# Side-chain swaps in an antibody Fv against catechol 2,3-dioxygenase

The target was catechol 2,3-dioxygenase from Chitinophagaceae, with this sequence: MVISHIALYVSDLKRSTAFYAGVLQLQPLEEPFKLGIHSWFSLGDRCQLHLIAGARQVPALHINHHLALRTDKFDNYLERLTENSIEYFTPDHQPNTVSVRPDGIRQVFFQDPDGYWLELNDEPLT

The starting antibody Fv had these heavy and light chains: VH: DVQLQESGPSLVKPSQTLSLTCSVTGDSDPRNPWSWIRKFPGNRLEYMGYVVGKTITIYNPSLKSRISITRDTSKNQYYLDLNSVTTEDTATYYCANGKFDYWGQGTLVTVSA VL: DIVLTQSPATLSVTPGNSVSLSCRASQSVKKYLHWYQQKSHESPRLLIKYASTRESGIPSRFRGRGRGTRFRLSINSVETEDFGMYFCQQKNYLSATFGGGTKLEIK

Here is the predicted structure of the unmutated complex.
């Protein structure tokens, strides 16, 4: 079996759509419901991110509970986070600091509009 | 380098729609946001909103019911429509990139009977 | 909504003297505060980004400082080309807000 999609329950669909499309530059996808409560993005390899409107309260999540995305444009995305006034962290919450894994991979952690944790890293795509 | 140029009418009557075009050269990436800003006669700047991608927009809440920002991907052009204008909408209108480090020259739009 | 309050509204100075312009935010914007210059009949020009980082091509006489809710733009030894409007700004992926501006004029 393979990952089909990841769904996030969000409190403000327009806000979250702006974050994932504008800050992370994920490719928007058409979705079949057409009810104004879904926003879909490609994560590559037929994997998708689904935003679903209707969340009233999203609980605080631990940083170890996160979605990790790899990119060959790591430094460009760090700049985009800063340009959009988004702090990023090490796993132990040091602000605006890049962590380096024991295998040499650079990584940062940051939160989406509802407080869901994301990791961005420079692990090779191939 | 990125270059931006605003164009459109310099005079609009009250209750009509103000329509402006921003033409962009040197940047073809649709994932970059493009913003509209206006400067009132008293030198106050107001951020109006942006478009990113094909249809993703965020507007200043004070303008939300009157504003539309759109794009033509084939022409690398961005459009501002502001409905139901009044004399209080008289301003110099600018387009800018998402970083606000490139601005158009500005176009003065006067709303008068 | 974040409100940026600039003071003074007008600042008169003789060329060669130094000035300091103030910007206060209604809530913390951390380091994410930017400064723009706008001369008569020109578009705004980015001077300082992230409170203290000069944009490329900006003379070293312009210096920004601050964090949180209180920010200042200093201009050492003002030159005649520096007269005009100065705006502070904050932005994120949803919106931007400009301060009311400080007019720097010749004494």
């Amino acid at each position: 079996m393979v990952i089909s999609h990841i769904a996030l329950y969000v409190s403000d669909l327009k806000r979250s759509t702006a974050f994932y499309a504008g800050v992370l530059q994920l490719q928007p996808l058409e979705e079949p419901f057409k009810l104004g409560i879904h926003s879909w993005f490609s994560l590559g390899d037929r994997c998708q991110l689904h935003l679903i409107a209707g969340a009233r309260q999203v609980p605080a999540l631990h940083i170890n509970h996160h979605l990790a995305l790899r990119t060959d444009k790591f430094d460009n995305y760090l700049e985009r986070l800063t340009e959009n006034s988004i702090e990023y962290f090490t796993p132990d919450h040091q602000p605006n600091t890049v962590s380096v894994r024991p295998d040499g991979i650079r990584q940062v952690f940051f939160q989406d509009p509802d407080g869901y944790w994301l990791e961005l890293n420079d692990e090779p795509l191939t | 380098d990125v270059q931006l140029q605003e164009s459109g009418p310099s005079l609009v009557k009250p209750s009509q729609t103000l329509s402006l075009t921003c033409s962009v050269t040197g940047d073809s990436d649709p994932r970059n946001p493009w913003s509209w800003i206006r400067k009132f006669p008293g030198n106050r700047l107001e951020y109006m909103g942006y478009v990113v991608g094909k249809t993703i927009t965020i507007y200043n809440p004070s303008l939300k019911s009157r504003i539309s920002i759109t794009r033509d991907t084939s022409k690398n052009q961005y459009y501002l429509d502001l409905n139901s204008v009044t004399t209080e909408d008289t301003a110099t209108y600018y387009c800018a990139n998402g970083k606000f480090d490139y601005w158009g020259q500005g176009t003065l739009v006067t709303v008068s009977a | 909504d974040i409100v940026l309050t600039q003071s003074p509204a007008t600042l008169s100075v003789t060329p060669g003297n130094s000035v300091s312009l103030s910007c206060r935010a209604s809530q913390s914007v951390k380091k994410y505060l930017h400064w723009y210059q706008q001369k008569s009949h020109e578009s705004p020009r980015l001077l300082i980004k992230y409170a203290s980082t000069r944009e490329s091509g900006i003379p070293s006489r312009f210096r920004g400082r601050g964090r949180g809710t209180r920010f200042r733009l200093s201009i050492n030894s003002v030159e005649t080309e520096d007269f005009g409007m100065y705006f502070c700004q904050q932005k994120n992926y949803l919106s931007a807000t400009f301060g009311g501006g400080t007019k720097l004029e010749i004494k």

The site comprised two helical stretches of the target, around Lys14–Val23 and Asn76–Asn84, and neighbouring loops. Heavy Ile56 and Ile58 and light Tyr93 and Leu94 lay against the first helix, while heavy Lys99 and light Tyr50 and Lys91 met the second. Heavy Arg31 and light Lys30 and Tyr32 reached the loops.

All structures and binding effects here were computed, not measured in a laboratory. Residues are numbered sequentially along each chain; antibody residues are marked heavy or light, and the others belong to the target. Each mutant was built on and compared with the reference, the best design up to that point.

## The loop contacts and the first helix

Heavy R31H + light K30R was predicted to bind far more weakly than the starting design. Heavy Arg31, in CDR-H1, had rested against Gln25, and light Lys30, in CDR-L1, had formed a salt bridge with Glu87. The mutant could not be placed reliably on the target, so neither new side chain could be assessed.

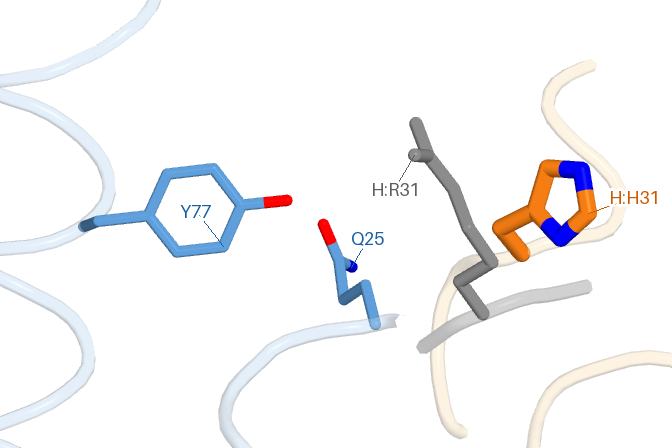
Heavy R31H near the target's Gln25 and Tyr77, with the old side chain gray, the new one orange and target residues blue. Dashes in these pictures mark polar contacts in a single prediction; the description keeps to bonds found in a majority of the models.

With heavy I56P, in CDR-H2, predicted affinity decreased sharply. Proline kept the isoleucine's contact with Thr17, and heavy Thr55 gained contacts with Thr17 and Ala21. These changes do not explain the loss, although proline's restricted backbone may have strained the loop.

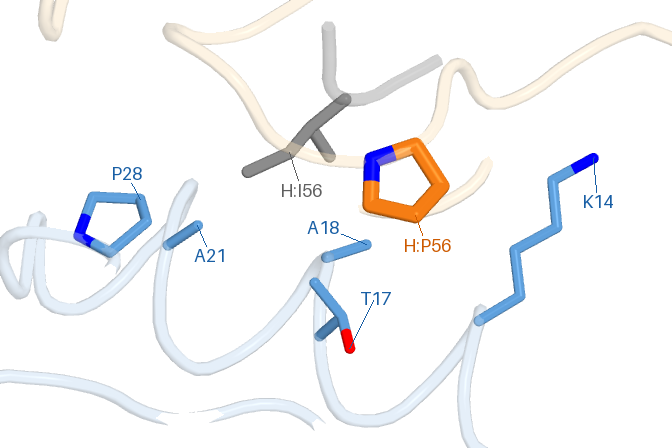
Heavy I56P beside the target's Thr17, Ala18 and Ala21.

Light Y50K + Y93H also brought a large decrease in predicted affinity. Light Tyr50, in CDR-L2, had lain against Thr82 and Glu83, whereas lysine only grazed Glu79 and Thr82. In CDR-L3, light Tyr93 had filled a largely hydrophobic patch formed by Ala18, Phe19, Val23 and Pro113 and bordered by Arg15 and Asn84. The smaller, more polar histidine reached only Ala18, Phe19 and Val23. Either loss of packing could have been responsible.

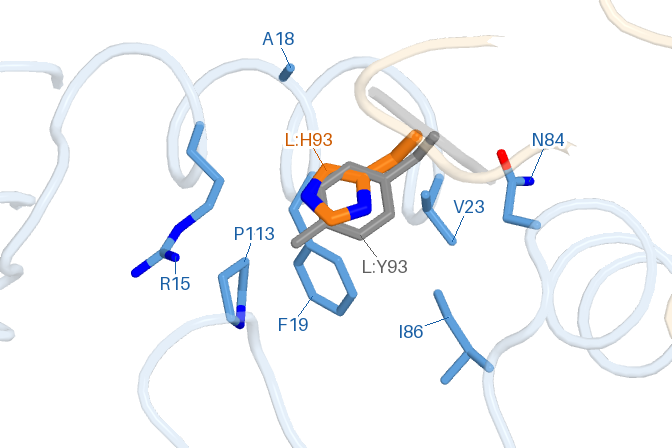
Light Y93H among the target's Ala18, Phe19, Val23 and Pro113.

The heavy I56R mutant was predicted to bind much more weakly. Arginine left Thr17 for Ala21 and Pro28, small nonpolar residues that probably offered its charge little compensation.

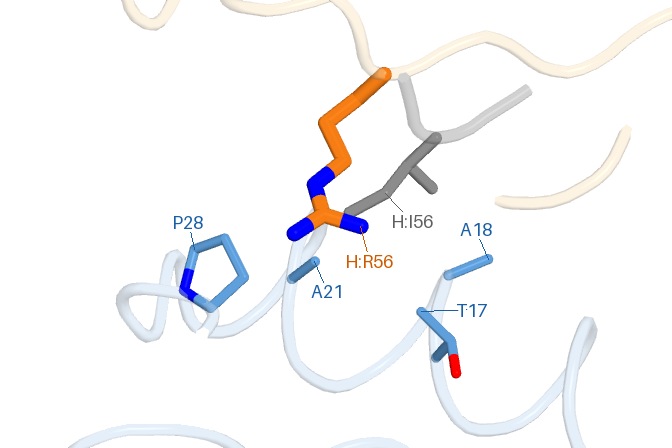
Heavy I56R with the target's Thr17, Ala21 and Pro28.

## Along the second helix and its flanks

Light Y32W left predicted affinity essentially unchanged. Tryptophan preserved the tyrosine's contact with Ser85 and extended to Thr82. A larger ring apparently fitted at this CDR-L1 position without adding anything useful, and tyrosine was retained.

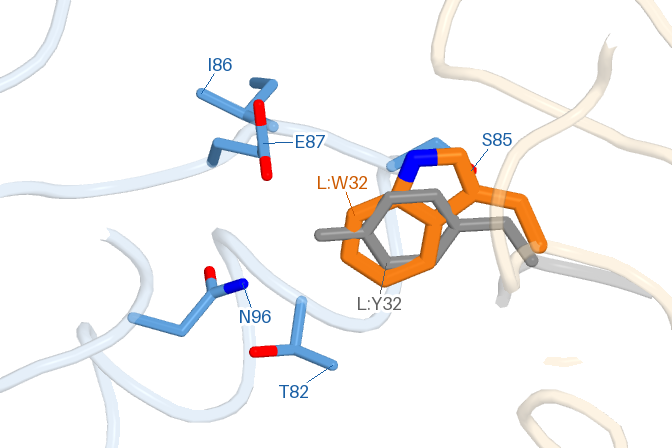
Light Y32W near the target's Thr82, Ser85 and Glu87.

Heavy P33Y was predicted to bind more tightly and became the reference. The CDR-H1 proline had made no stable contact with the target. Tyrosine hydrogen-bonded to the backbone of Gly22 and Val23 and lay against Arg80 and Asn84, thereby linking the two helices. Its reach and hydroxyl probably suited the end of the first helix, where backbone carbonyls would be available as partners. Nearby, heavy Ile56 shifted from Thr17 to Ala21, and the heavy Thr57 backbone gained a hydrogen bond to Lys14.

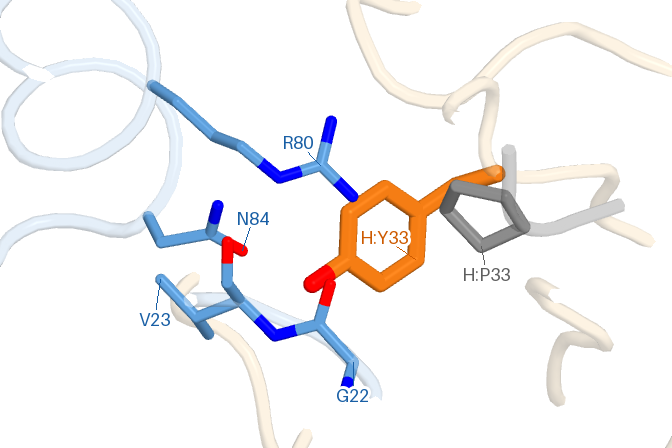
Heavy P33Y with the target's Gly22, Val23, Arg80 and Asn84.

Against this new reference, light Y50W + L94I greatly decreased predicted affinity. Tryptophan still met Thr82, and isoleucine, in CDR-L3, still met Arg15. The heavy Thr57 bond to Lys14 disappeared, while the heavy Arg31 backbone gained one to Gln25. Such modest changes gave no clear reason for so large an effect.

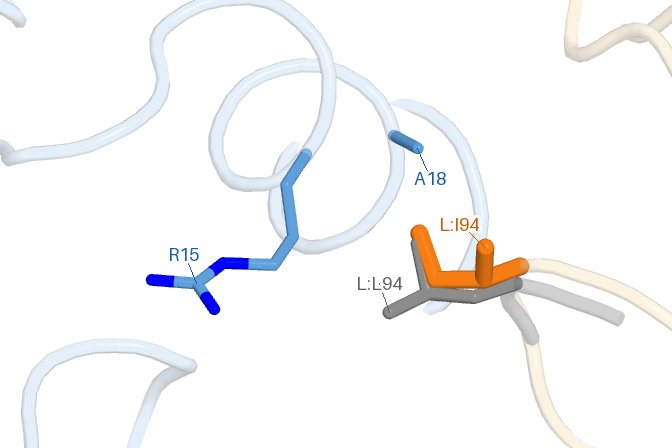
Light L94I beside the target's Arg15 and Ala18.

For light K30R + Y32F, the prediction was much weaker binding. Arginine maintained the salt bridge with Glu87. Phenylalanine kept the contacts that tyrosine made in this reference, with Ser85 and Glu87, and added Thr82. Apart from the loss of the heavy Thr57 bond, the contacts revealed no defect, and neither swap could be singled out.

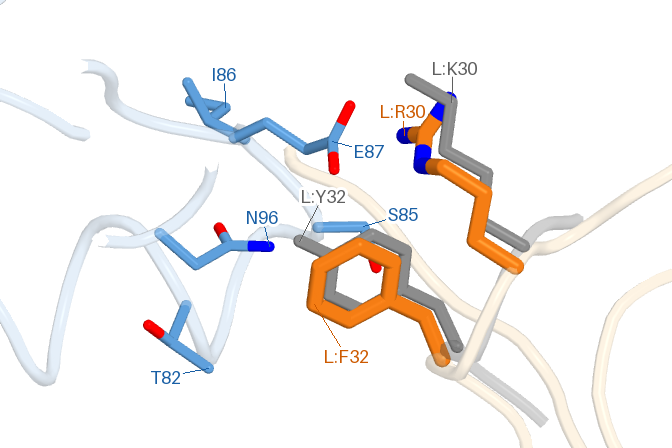
Light Y32F and K30R near the target's Thr82, Ser85 and Glu87.

Predicted affinity fell steeply with light Y32S. Serine removed the ring that had covered Ser85 and Glu87, and no dependable binding arrangement emerged. Since tryptophan had been tolerated, the position probably needed bulk that a small hydroxyl-bearing residue could not supply.

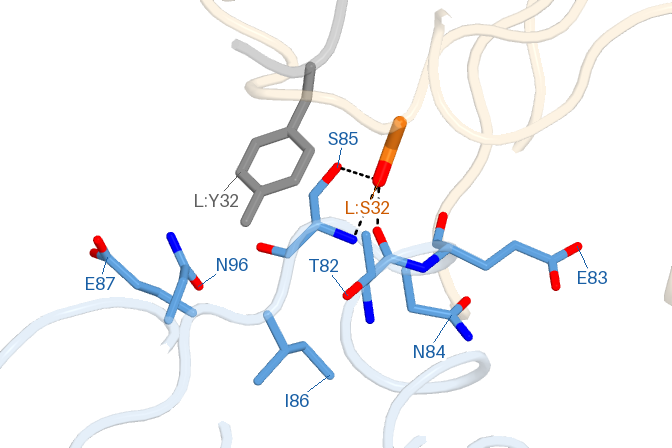
Light Y32S beside the target's Ser85–Glu87 loop.

Heavy Y33L + K99F was predicted to bind more weakly. Leucine could not form the tyrosine's hydrogen bonds and made only glancing contact with Gly22 and Asn84. In CDR-H3, phenylalanine stayed against Glu83 but gave up the lysine's salt bridges with Glu79 and Glu83. Both swaps took polar partners away from the target, so both plausibly contributed.

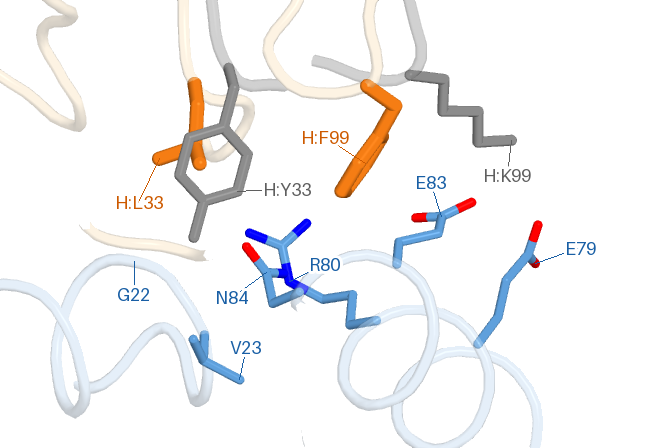
Heavy Y33L and K99F with the target's Gly22, Glu79, Glu83 and Asn84.

A large decrease in predicted affinity followed heavy R31L + light K30R. Leucine removed a positive charge close to Lys73, kept the contact with Gln25 and the backbone bond to Arg80, and added contacts with Asn76 and Tyr77. Light Arg30 retained the Glu87 salt bridge and also bonded to the Ser85 backbone. The heavy Thr57 bond was again lost, but these mostly favorable-looking changes left the result unexplained. Light K30R had now appeared repeatedly in poor mutants, though never alone.

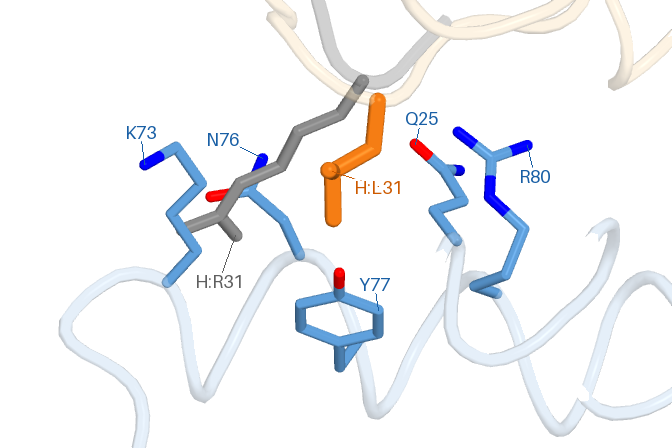
Heavy R31L near the target's Gln25, Lys73, Asn76 and Tyr77, with the old binder laid onto the new pose.

## The face and end of the first helix

Heavy Y33H + I56V was predicted to bind far more weakly. Histidine touched Gly22 but lost the tyrosine's backbone hydrogen bonds and its contacts with Arg80 and Asn84. Valine met Thr17 and Ala21, where isoleucine had met Ala18 and Ala21. Histidine may have been too short to link the helices, although the valine's share of the loss remained unknown.

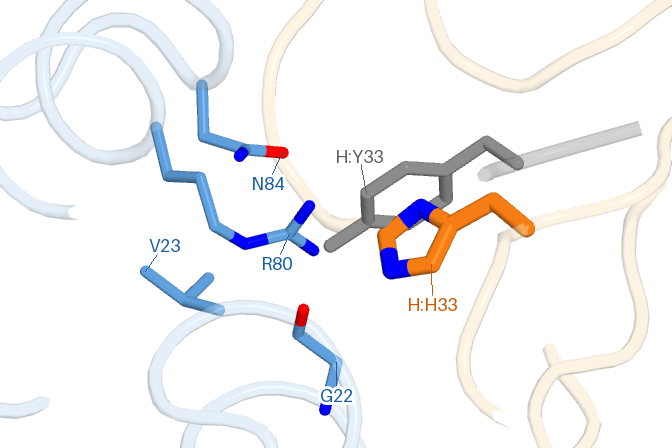
Heavy Y33H with the target's Gly22, Val23, Arg80 and Asn84.

With light Y93L, predicted affinity decreased. Leucine held Ala18 and Phe19 and touched Arg15, but no longer reached Val23, Asn84, Ile86 or Pro113. Hydrogen bonds from heavy Tyr33 to Val23, heavy Thr57 to Lys14 and light Lys91 to Glu83 also disappeared. Hydrophobicity alone thus seemed insufficient; a broad ring probably both filled the patch and helped to seat the rest of the interface.

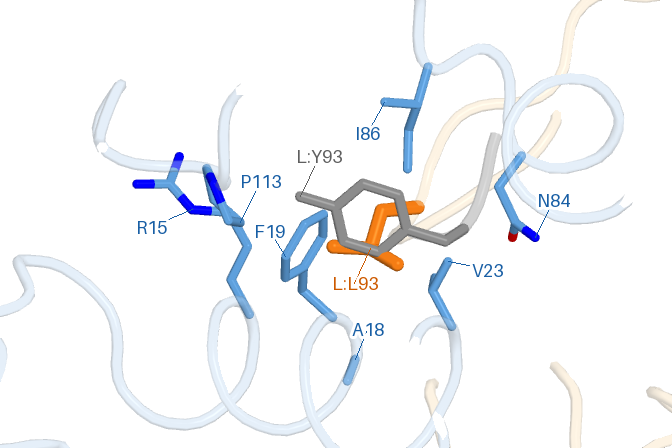
Light Y93L among the target's Ala18, Phe19, Val23 and Pro113.

Heavy I58T + light Y93F increased predicted affinity, and both swaps passed into the reference. In CDR-H2, threonine only brushed Ala18, whereas isoleucine had lain against Lys14 and Ala18. Phenylalanine retained Ala18, Phe19, Val23, Asn84 and Pro113, exchanging Ile86 for Arg15. A full ring without a hydroxyl may have suited this mostly nonpolar patch, but neither swap was tested alone. The heavy Thr57 bond was lost here too, so it was evidently dispensable.

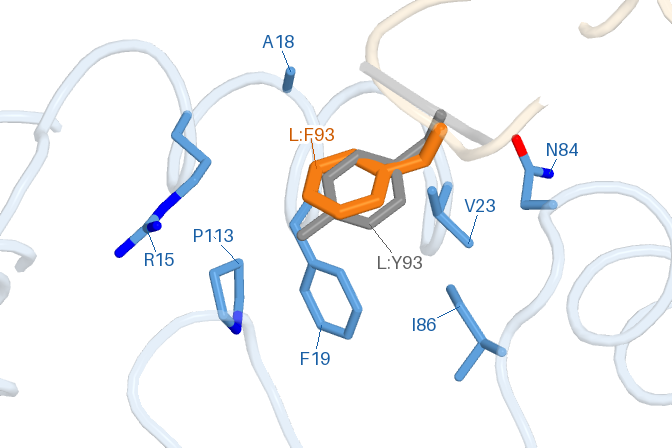
Light Y93F among the target's Arg15, Ala18, Phe19, Val23 and Pro113.

Heavy G53F made no appreciable difference to predicted affinity. The CDR-H2 glycine had had no stable target contact, while phenylalanine spread across Ala21, Gln25, Leu26, Gln27 and Pro28. Heavy Tyr33 also gained a hydrogen bond to Asn84. The added packing may have been offset by the loss of glycine's backbone freedom, and the swap was not kept.

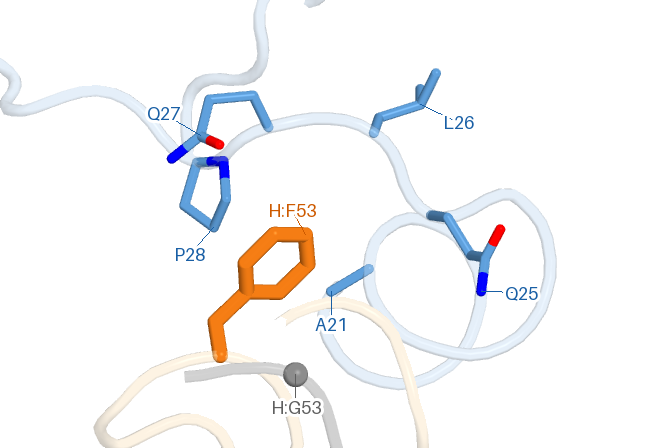
Heavy G53F beside the target's Ala21 and Gln25–Pro28.

## The resulting interface

The best design carried heavy P33Y + heavy I58T + light Y93F. It was predicted to bind more tightly than the starting Fv, and its interface was modelled with confidence.

Its sequence was: VH: DVQLQESGPSLVKPSQTLSLTCSVTGDSDPRNYWSWIRKFPGNRLEYMGYVVGKTITTYNPSLKSRISITRDTSKNQYYLDLNSVTTEDTATYYCANGKFDYWGQGTLVTVSA VL: DIVLTQSPATLSVTPGNSVSLSCRASQSVKKYLHWYQQKSHESPRLLIKYASTRESGIPSRFRGRGRGTRFRLSINSVETEDFGMYFCQQKNFLSATFGGGTKLEIK

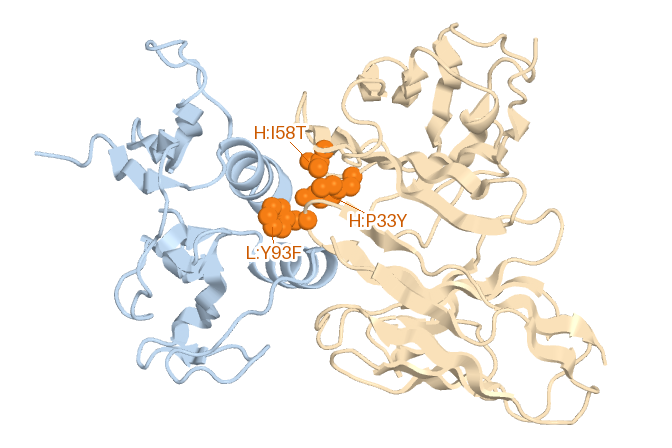
The whole final complex, with the target pale blue, the binder pale orange and side chains that differ from the start as orange spheres.

The predictions favored aromatic side chains at three positions. Heavy 33 was best served by tyrosine, which bonded to the Gly22–Val23 backbone while reaching the second helix. Light 93 called for a six-membered ring over Ala18, Phe19, Val23 and Pro113, with phenylalanine, alongside heavy Thr58, in the best design. Light 32 needed bulk against Ser85, which tyrosine and tryptophan supplied about equally well.

Around these, the favored design kept heavy Ile56 against Ala18 and Ala21, light Tyr50 against Thr82, and light Lys91 bonded to Glu83 and Ser85. Heavy Lys99 and light Lys30 balanced the charges of Glu83 and Glu87, although their individual contributions were never isolated.

The predictions argued against proline or arginine at heavy 56, serine at light 32 and leucine at light 93. Smaller residues at heavy 33, replacements of heavy Arg31 or light Tyr50, and light K30R also warranted caution, on the evidence of combined swaps only. Added contact did not by itself increase predicted affinity, as light Trp32 and heavy Phe53 showed.